What a DUF302 domain surface asks of a nanobody

Some protein surfaces are greasy, some are charged, and the awkward ones are both. The site here, on a bacterial DUF302 domain-containing protein, sets aromatic side chains beside acidic ones, with an arginine close by. A binder has to cover the aromatics without stranding the charges. The binder is a nanobody, a single antibody domain that reaches its target mainly through three loops, CDR1, CDR2 and CDR3.

Structures and outcomes alike are computed, not measured: they are in silico predictions that rest on a model's own scoring of the interface. Whether any of these designs binds in reality is unknown.

Target sequence: MRPEDCPRGPQKGTSLFYIVESSKSFYEACFDLDPVIQRLGFVILHTYDFSEILSRKGIGLDEECQVFEICNYRYAEKMLATDMQLSLTMPWRISIFTENGATKISLARPSTMLAELGENAELSRIASEIEAKMVMIVDETR
Starting nanobody: QVQLVETGGGLVQPGGSLRLSCTASGFTFDEYWMTWYRQAPGKQRELVAVIRGYGGRTNYTDSVRGRFTISRDNTKNMVYLQMNSLKPEDTAVYYCNVYGTSSWGQGTQVTVSS

Folding the sequences together gives this model.
Amino acid sequence: MRPEDCPRGPQKGTSLFYIVESSKSFYEACFDLDPVIQRLGFVILHTYDFSEILSRKGIGLDEECQVFEICNYRYAEKMLATDMQLSLTMPWRISIFTENGATKISLARPSTMLAELGENAELSRIASEIEAKMVMIVDETR
Amino acid sequence: QVQLVETGGGLVQPGGSLRLSCTASGFTFDEYWMTWYRQAPGKQRELVAVIRGYGGRTNYTDSVRGRFTISRDNTKNMVYLQMNSLKPEDTAVYYCNVYGTSSWGQGTQVTVSS
């Protein structure tokens, strides 16, 4: 493969993630996130406290990392009715973590994850709508 | 189905102590953060304390730090709030909650008055 034909990296002007810094502590951000998720129509299906998960296995992590698996059942139904392979893109994820003394609130963009699955106007609209709400969740929590 | 039942509230004089208990069921208890919130009349519900799952690390709102202690017993699916040096400002209904859920019990009233 030639340099001008390089494998895809992050697309120009496109990011895989939306990440913002917060002046809140890790705990404040975690507790402020929960009601915002619910108000914007999502539920938390599960959370992962990676600092504690790793600590239980004897592995130290110097930073905090809480991952939230979120879902909106109506959006999930629409995506799966379109293509069951989309189960591999769900549930949607928000992460709150610390890095060099700063709290960060982040999401993985549904639009980027779905770009590789083909062209479907309804799916693209749904992914954009989900992403817009996830961005609102992150922005309202920051 | 998450179910939470708070007990142990009551009337107490300033400087006194109470121990609240919360019985939890319907989920894998030791994987989740457990929290206490309180709501005073005319005020919004506020976080009081959190205890994390596996390692049991804790955190507290500043107004109770050093006076309240959250703990858990994973064998009994119980979370506790030991409340010492109580002040009139601690008067509220206290609720336990599983972090990341909308499930709330009836709460338990704590009243601190001279």

Residues are numbered sequentially along each chain, not by an antibody scheme. On the target, F26, Y27, C30 and F31 form a largely greasy helical patch. D49, E52 and E64 supply negative charge, and R56 supplies positive. In the starting nanobody, W33 (CDR1) covers the greasy patch and hydrogen-bonds to D49. R52 and R57 (CDR2) form salt bridges with the acids, and Y99 (CDR3) packs near C30 and F31.

Each mutant below is compared with the incumbent, the best design so far, and replaces it only if predicted to bind better.

1. What happens to binding of the target when the binder carries Y54S + N59S? Binding probably deteriorates, and by a wide margin. Both positions are in CDR2, where Y54 packs against the target's R56 and N59 against its Y27. The model can't place either serine reliably, so the new contacts are unknown. A likely reason is size: serine is smaller than either residue it replaces and can cover less of the target. The pair doesn't show which loss matters more.

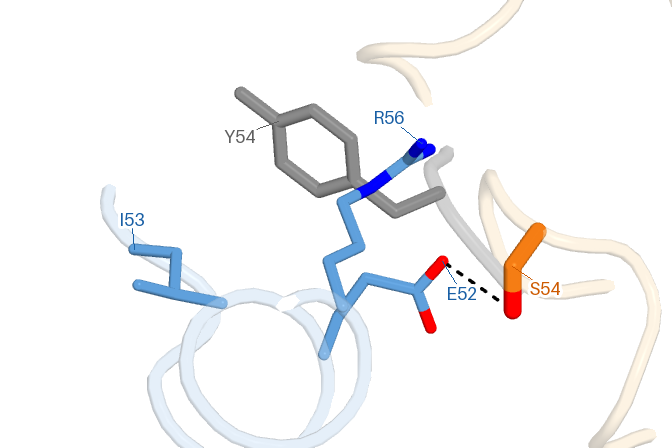
Y54S beside target residues E52, I53 and R56, with the old side chain gray, the new one orange and the target's residues blue. The close-ups each come from a single predicted structure, whose polar contacts are dashed; a bond that most other predictions lack is treated as absent in the text.

2. How does the G55K + Y99S mutant stack up against the incumbent on binding? Far behind it, by prediction. G55, in CDR2, has only marginal contact with the target's E52. Y99, in CDR3, does more: its side chain hydrogen-bonds to the backbone of C30 and packs on C30, F31 and F68. Neither new side chain is placed with confidence. Serine has no aromatic ring to lay on that greasy surface, which may explain part of the drop, though the lysine could contribute too.

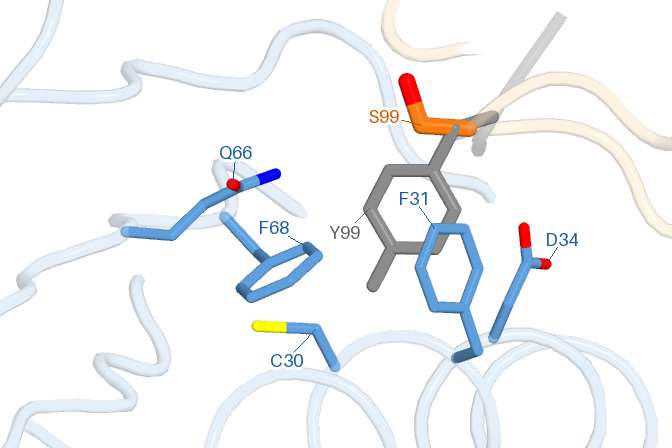
Y99S among target residues C30, F31, D34, Q66 and F68.

3. Is Y54F + G55T an upgrade over the incumbent for binding? Yes, a large one, according to the model. In CDR2, F54 still packs on the target's R56, adds S55, and hydrogen-bonds to E52 through its backbone. T55 packs on E52 and hydrogen-bonds to it through both backbone and side chain. Elsewhere, the binder's D30 gains a salt bridge and a backbone hydrogen bond to R56, while R52 stops packing on Y27. Threonine's hydroxyl probably helps, giving acidic E52 a polar partner that glycine lacks. Both substitutions carry forward, with the credit shared.

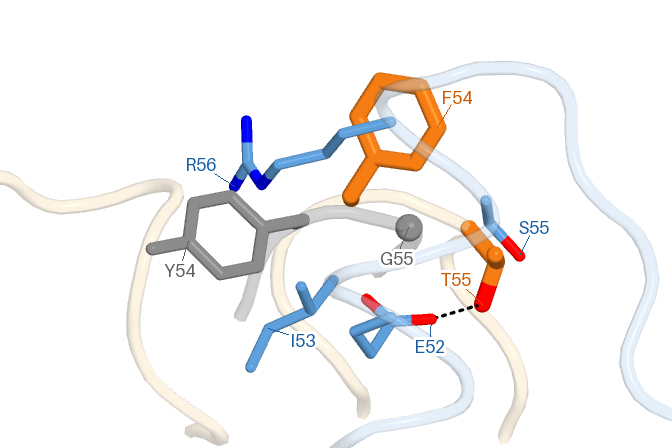
Y54F and G55T beside target residues E52, I53, S55 and R56.

4. Does R52H + F54L make the binder–target association less stable? Yes, much less stable in the model's estimate. In the incumbent, R52 forms salt bridges with the target's D49 and E64 and packs on E52, while F54 packs on S55 and R56. Neither replacement has a dependable position, so what they touch is unclear. Histidine is a weaker base than arginine and often uncharged, so it may answer the two acids poorly. Leucine's share of the loss can't be separated out.

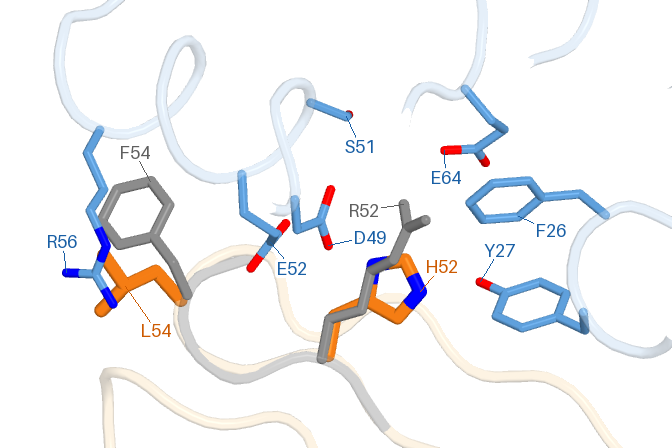
R52H and F54L, laid onto the earlier design's pose, near target residues F26, Y27, D49, S51, E52, R56 and E64.

5. How is binding affected by R57K + G100L? Positively, the model predicts, by a clear but not dramatic step. K57, in CDR2, keeps the salt bridge to the target's E64 but loses arginine's hydrogen bond to S51. In CDR3, G100 has no steady contact in the incumbent, whereas L100 packs on D34, I44 and T47. W33 loses its contact with Q66, and Y37 its contact with F31. The new leucine contacts plausibly outweigh those losses, since glycine has no side chain to offer. Both substitutions join the incumbent.

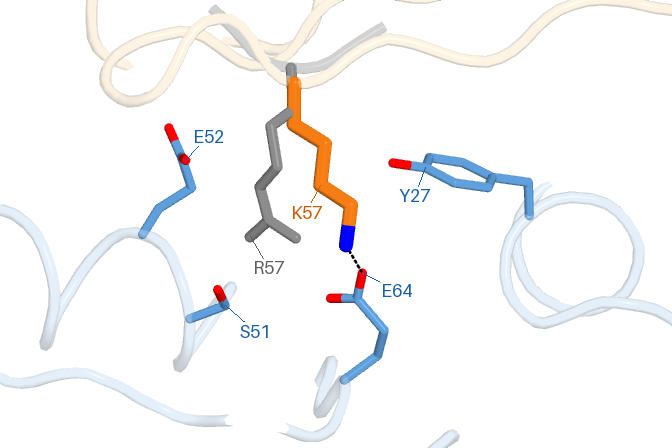
R57K near target residues Y27, S51, E52 and E64.

6. What happens to binding of the target when the binder carries R52Y + T55K? Binding probably deteriorates sharply. R52 hydrogen-bonds to the target's Y27, forms salt bridges with D49 and E64, and packs on E52. T55 also serves E52, by packing and hydrogen bonds. The model gives no trustworthy placement for either new side chain. Tyrosine is neutral, so it can't replace arginine's salt bridges, a probable cost. The lysine moves positive charge next door, but that evidently doesn't rescue the pair.

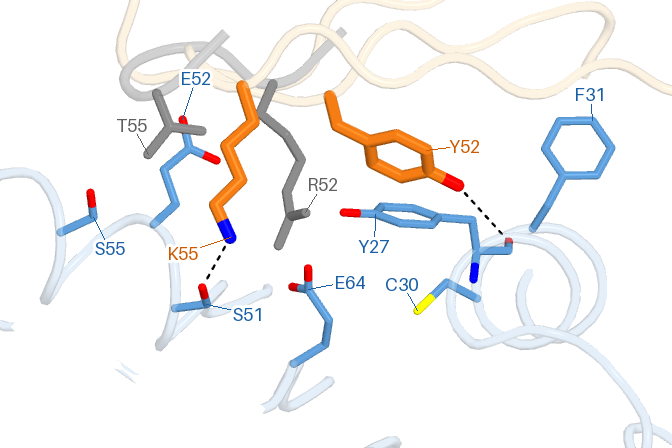
R52Y and T55K near target residues Y27, C30, F31, S51, E52, S55 and E64.

7. How does the W33Y + N59W mutant stack up against the incumbent on binding? It is predicted to fall far behind. Y33 still packs on the target's Y27 and D49, but loses F26, C30 and F31, and trades its hydrogen bond to D49 for one to Q66. W59 reaches more than N59 did, packing on S25 and E28 as well as Y27. Meanwhile K57 loses its salt bridge to E64. The smaller ring at position 33 probably covers less of the greasy patch, and the added tryptophan doesn't make up for it.

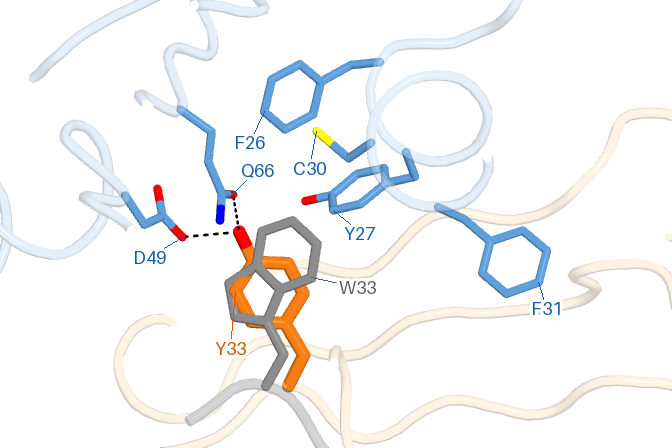
W33Y among target residues F26, Y27, C30, F31, D49 and Q66.

8. Is Y99L + L100H an upgrade over the incumbent for binding? No, it's a steep downgrade on the model's reckoning. L99 keeps its packing on the target's F31 but loses C30, including the hydrogen bond to its backbone. H100 hydrogen-bonds to D34 and packs on I44, T47 and F68, so it is hardly idle. In CDR1, D30 loses both of its links to R56. Leucine has no hydroxyl to replace tyrosine's hydrogen bond, which is one likely cost among several changes.

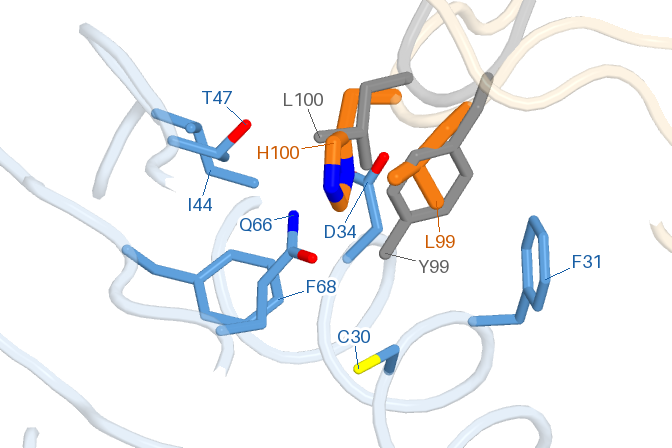
Y99L and L100H among target residues C30, F31, D34, I44, T47, Q66 and F68.

9. Does T55I + L100M make the binder–target association less stable? Yes, by a large predicted margin. I55 still packs on the target's E52 and keeps the backbone hydrogen bond, but the side-chain hydrogen bond is gone. M100 holds D34 and I44 and drops T47. R52 also stops packing on E52, while W33 regains Q66. Isoleucine can't hydrogen-bond through its side chain, so it probably suits an acidic neighbor less well. Even so, these modest contact changes don't fully explain so large a drop.

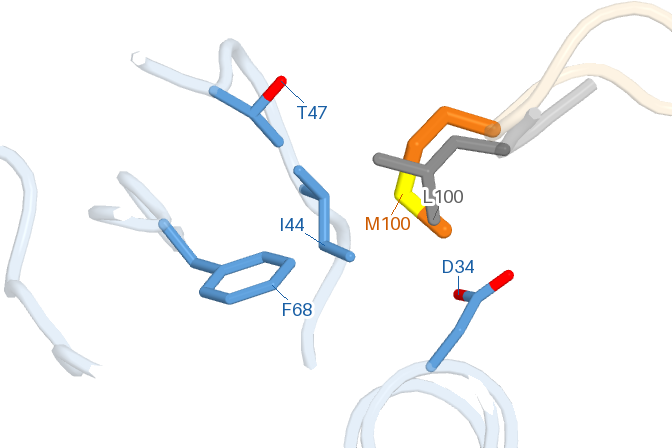
L100M near target residues D34, I44, T47 and F68.

10. How is binding affected by M34S + K57R? Negatively, and strongly so in the prediction. R57 keeps the salt bridge to the target's E64 and regains a hydrogen bond to S51, so its own contacts look richer. M34, in CDR1, has no steady target contact before or after the change. The losses lie elsewhere: D30 gives up both links to R56, and V50 no longer packs on F31. Swapping a greasy methionine for a small polar serine may disturb the binder's own packing, but the contacts can't confirm that.

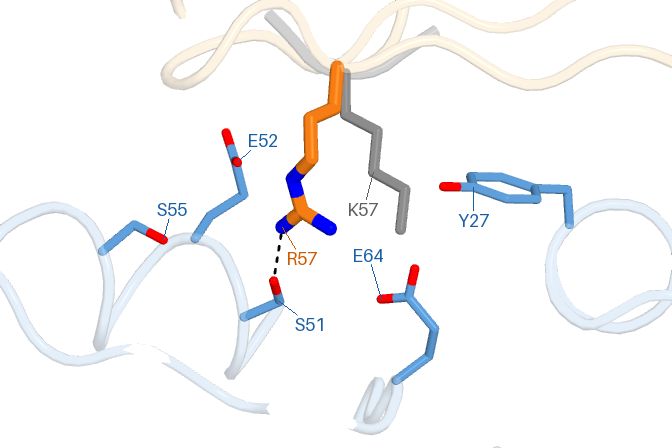
K57R near target residues Y27, S51, E52, S55 and E64.

11. What happens to binding of the target when the binder carries R52S + N59Y? Binding probably deteriorates badly. S52 keeps only a hydrogen bond to the target's E52, giving up the salt bridges to D49 and E64 and the hydrogen bond to Y27. Y59 packs on Y27, just as N59 did. W33 regains Q66 and K57 gains a hydrogen bond to S51, neither enough to compensate. The likeliest reason is charge: two target acids lose their arginine partner.

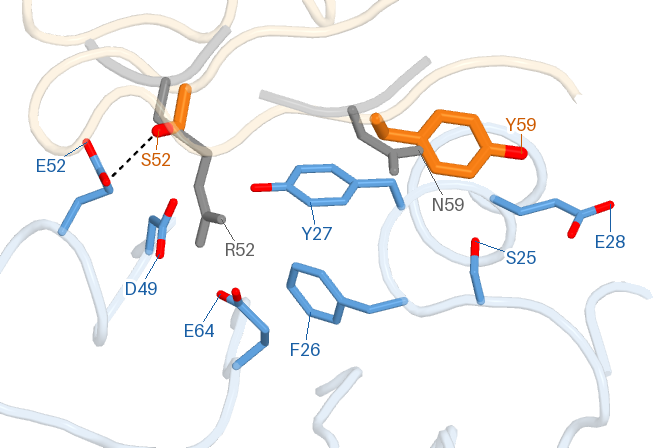
R52S and N59Y among target residues S25, F26, Y27, E28, D49, E52 and E64.

12. How does the T28I + R52T mutant stack up against the incumbent on binding? Well behind it, the model expects. T28, in CDR1, has no steady contact with the target, and neither does I28. T52 packs on the target's Y27 and hydrogen-bonds to E52, but both of arginine's salt bridges disappear. K57 picks up S51, and L100 loses I44. Neutral threonine can't balance D49 and E64 as arginine does, a reasonable explanation that still doesn't rule out some effect from position 28.

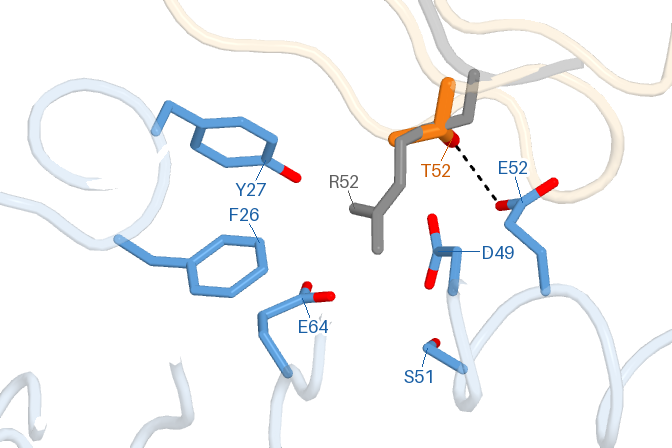
R52T near target residues F26, Y27, D49, S51, E52 and E64.

13. Is K57L + L100E an upgrade over the incumbent for binding? No, it's a severe downgrade by prediction. K57 forms a salt bridge with the target's E64, and L100 packs on D34, I44 and T47. Neither replacement is positioned clearly enough to read its contacts. Both substitutions look unfavorable on charge: leucine can't pair with E64, and glutamate brings negative charge towards D34. How much each contributes remains open.

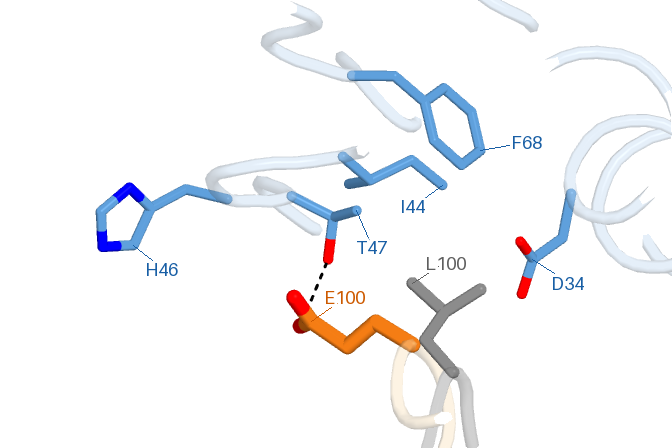
L100E near target residues D34, I44, H46, T47 and F68.

14. Does W33F + N59D make the binder–target association less stable? Yes, far less stable, the model suggests. W33 packs on the target's F26, Y27, C30, F31 and D49 and hydrogen-bonds to D49, while N59 packs on Y27. The model is unsure where both new side chains sit. Phenylalanine is aromatic but smaller, and its side chain can't hydrogen-bond to D49, which may account for some of the loss. The aspartate may matter as well.

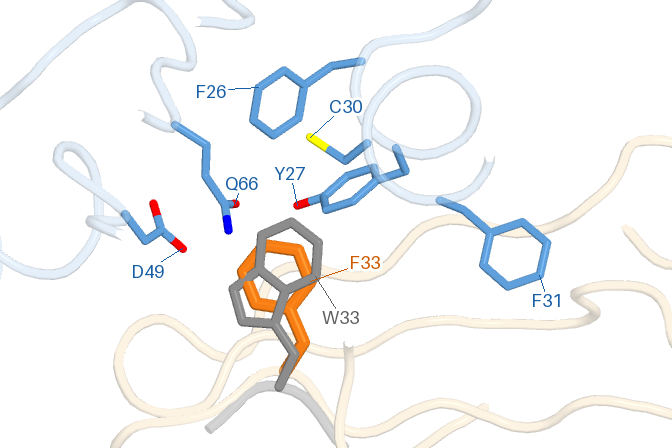
W33F among target residues F26, Y27, C30, F31, D49 and Q66.

15. How is binding affected by D30E + G53H? Negatively, to a clear though not extreme degree, on this prediction. E30 keeps the backbone hydrogen bond to the target's R56 but loses the salt bridge, despite carrying the same charge as aspartate. In CDR2, H53 packs on E52 but gives up glycine's backbone hydrogen bond to it. L100 also loses T47. Glutamate's extra length may fit less well opposite R56, though the two substitutions can't be told apart.

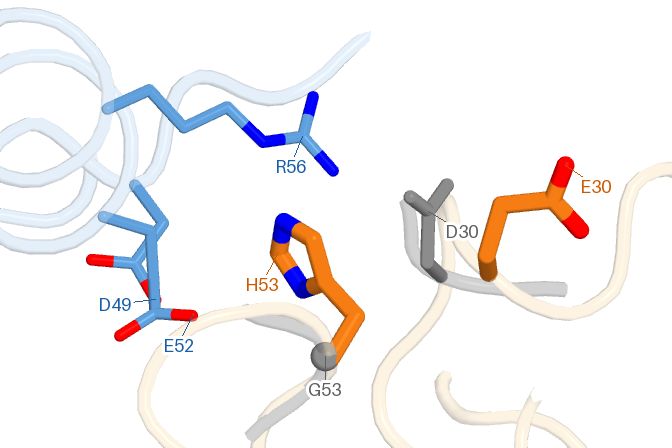
D30E and G53H near target residues D49, E52 and R56.

16. What happens to binding of the target when the binder carries D30N + L100W? Binding probably deteriorates a great deal. N30 is left with only slight contact with the target's R56. W100 packs on I44 and T47 and adds a hydrogen bond to T47, but drops D34. Y99 gains F68. The clearest loss is at position 30, where neutral asparagine can't form a salt bridge with R56, though the bulky tryptophan may also play a part.

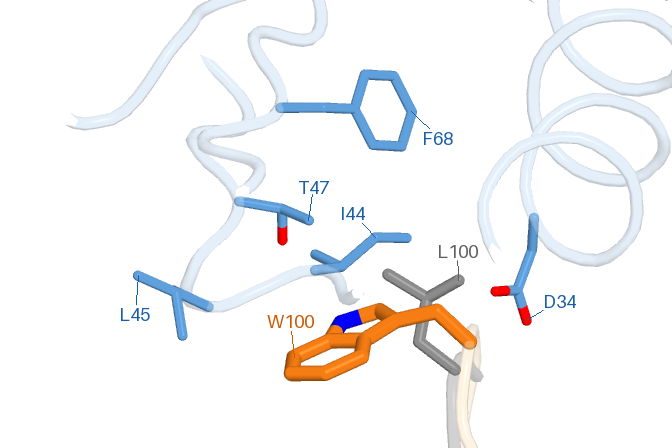
L100W near target residues D34, I44, L45, T47 and F68.

17. How does the T35I + F54N mutant stack up against the incumbent on binding? Far behind it, in the model's view. I35, in CDR1, packs on the target's F31 just as T35 did. N54 keeps its backbone hydrogen bond to E52 and its packing on R56 but loses S55. D30 loses its salt bridge to R56 and L100 its contact with I44, while K57 gains S51. Asparagine is smaller and more polar than phenylalanine, so it probably packs less well here, but the contacts explain only part of the fall.

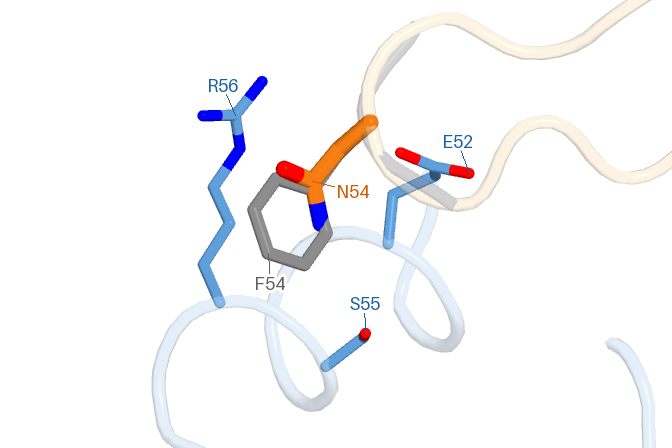
F54N near target residues E52, S55 and R56.

The best design overall therefore carries Y54F, G55T, R57K and G100L. It is predicted to bind far better than the starting nanobody, with moderate confidence in the modelled interface.

Final nanobody: QVQLVETGGGLVQPGGSLRLSCTASGFTFDEYWMTWYRQAPGKQRELVAVIRGFTGKTNYTDSVRGRFTISRDNTKNMVYLQMNSLKPEDTAVYYCNVYLTSSWGQGTQVTVSS

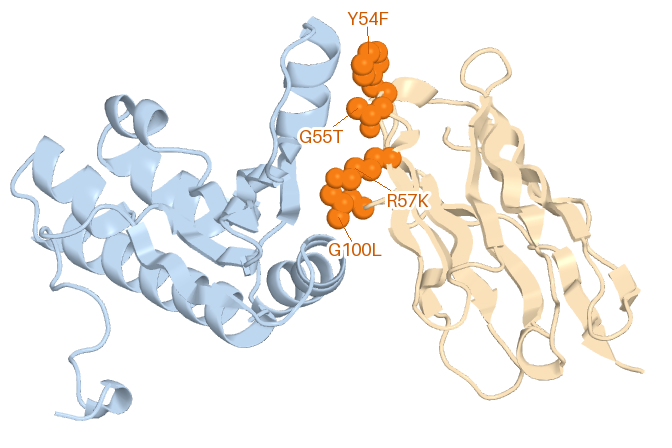
The whole final complex, with the target in pale blue, the binder in pale orange and the side chains that differ from the start as orange spheres.

What does this target want from a binder? The predictions favor a large aromatic at 33, specifically tryptophan, to cover F26, Y27, C30 and F31 while hydrogen-bonding to D49. They favor arginine at 52, facing D49 and E64: histidine, tyrosine, serine and threonine all appear in mutants that fall far behind. At 57, a positive charge suits E64. Lysine is in the best design, but arginine's return came together with M34S, so the choice between them is unsettled.

Around E52 and R56, the favored set is aspartate at 30, glycine at 53, phenylalanine at 54 and threonine at 55. In CDR3, tyrosine at 99 covers C30 and F31 and hydrogen-bonds to the backbone of C30, while leucine at 100 packs on D34, I44 and T47. Asparagine at 59 also stays, since none of its replacements appears in a winning mutant.

The things to avoid are neutral side chains at 52, shrinking the aromatics at 33 and 99, and losing the acid at 30. Extra contacts alone are a poor guide, as N59W and L100H both show. Because every mutant carried two substitutions, these are leanings rather than rules, and testing the changes singly would be the natural way to firm them up.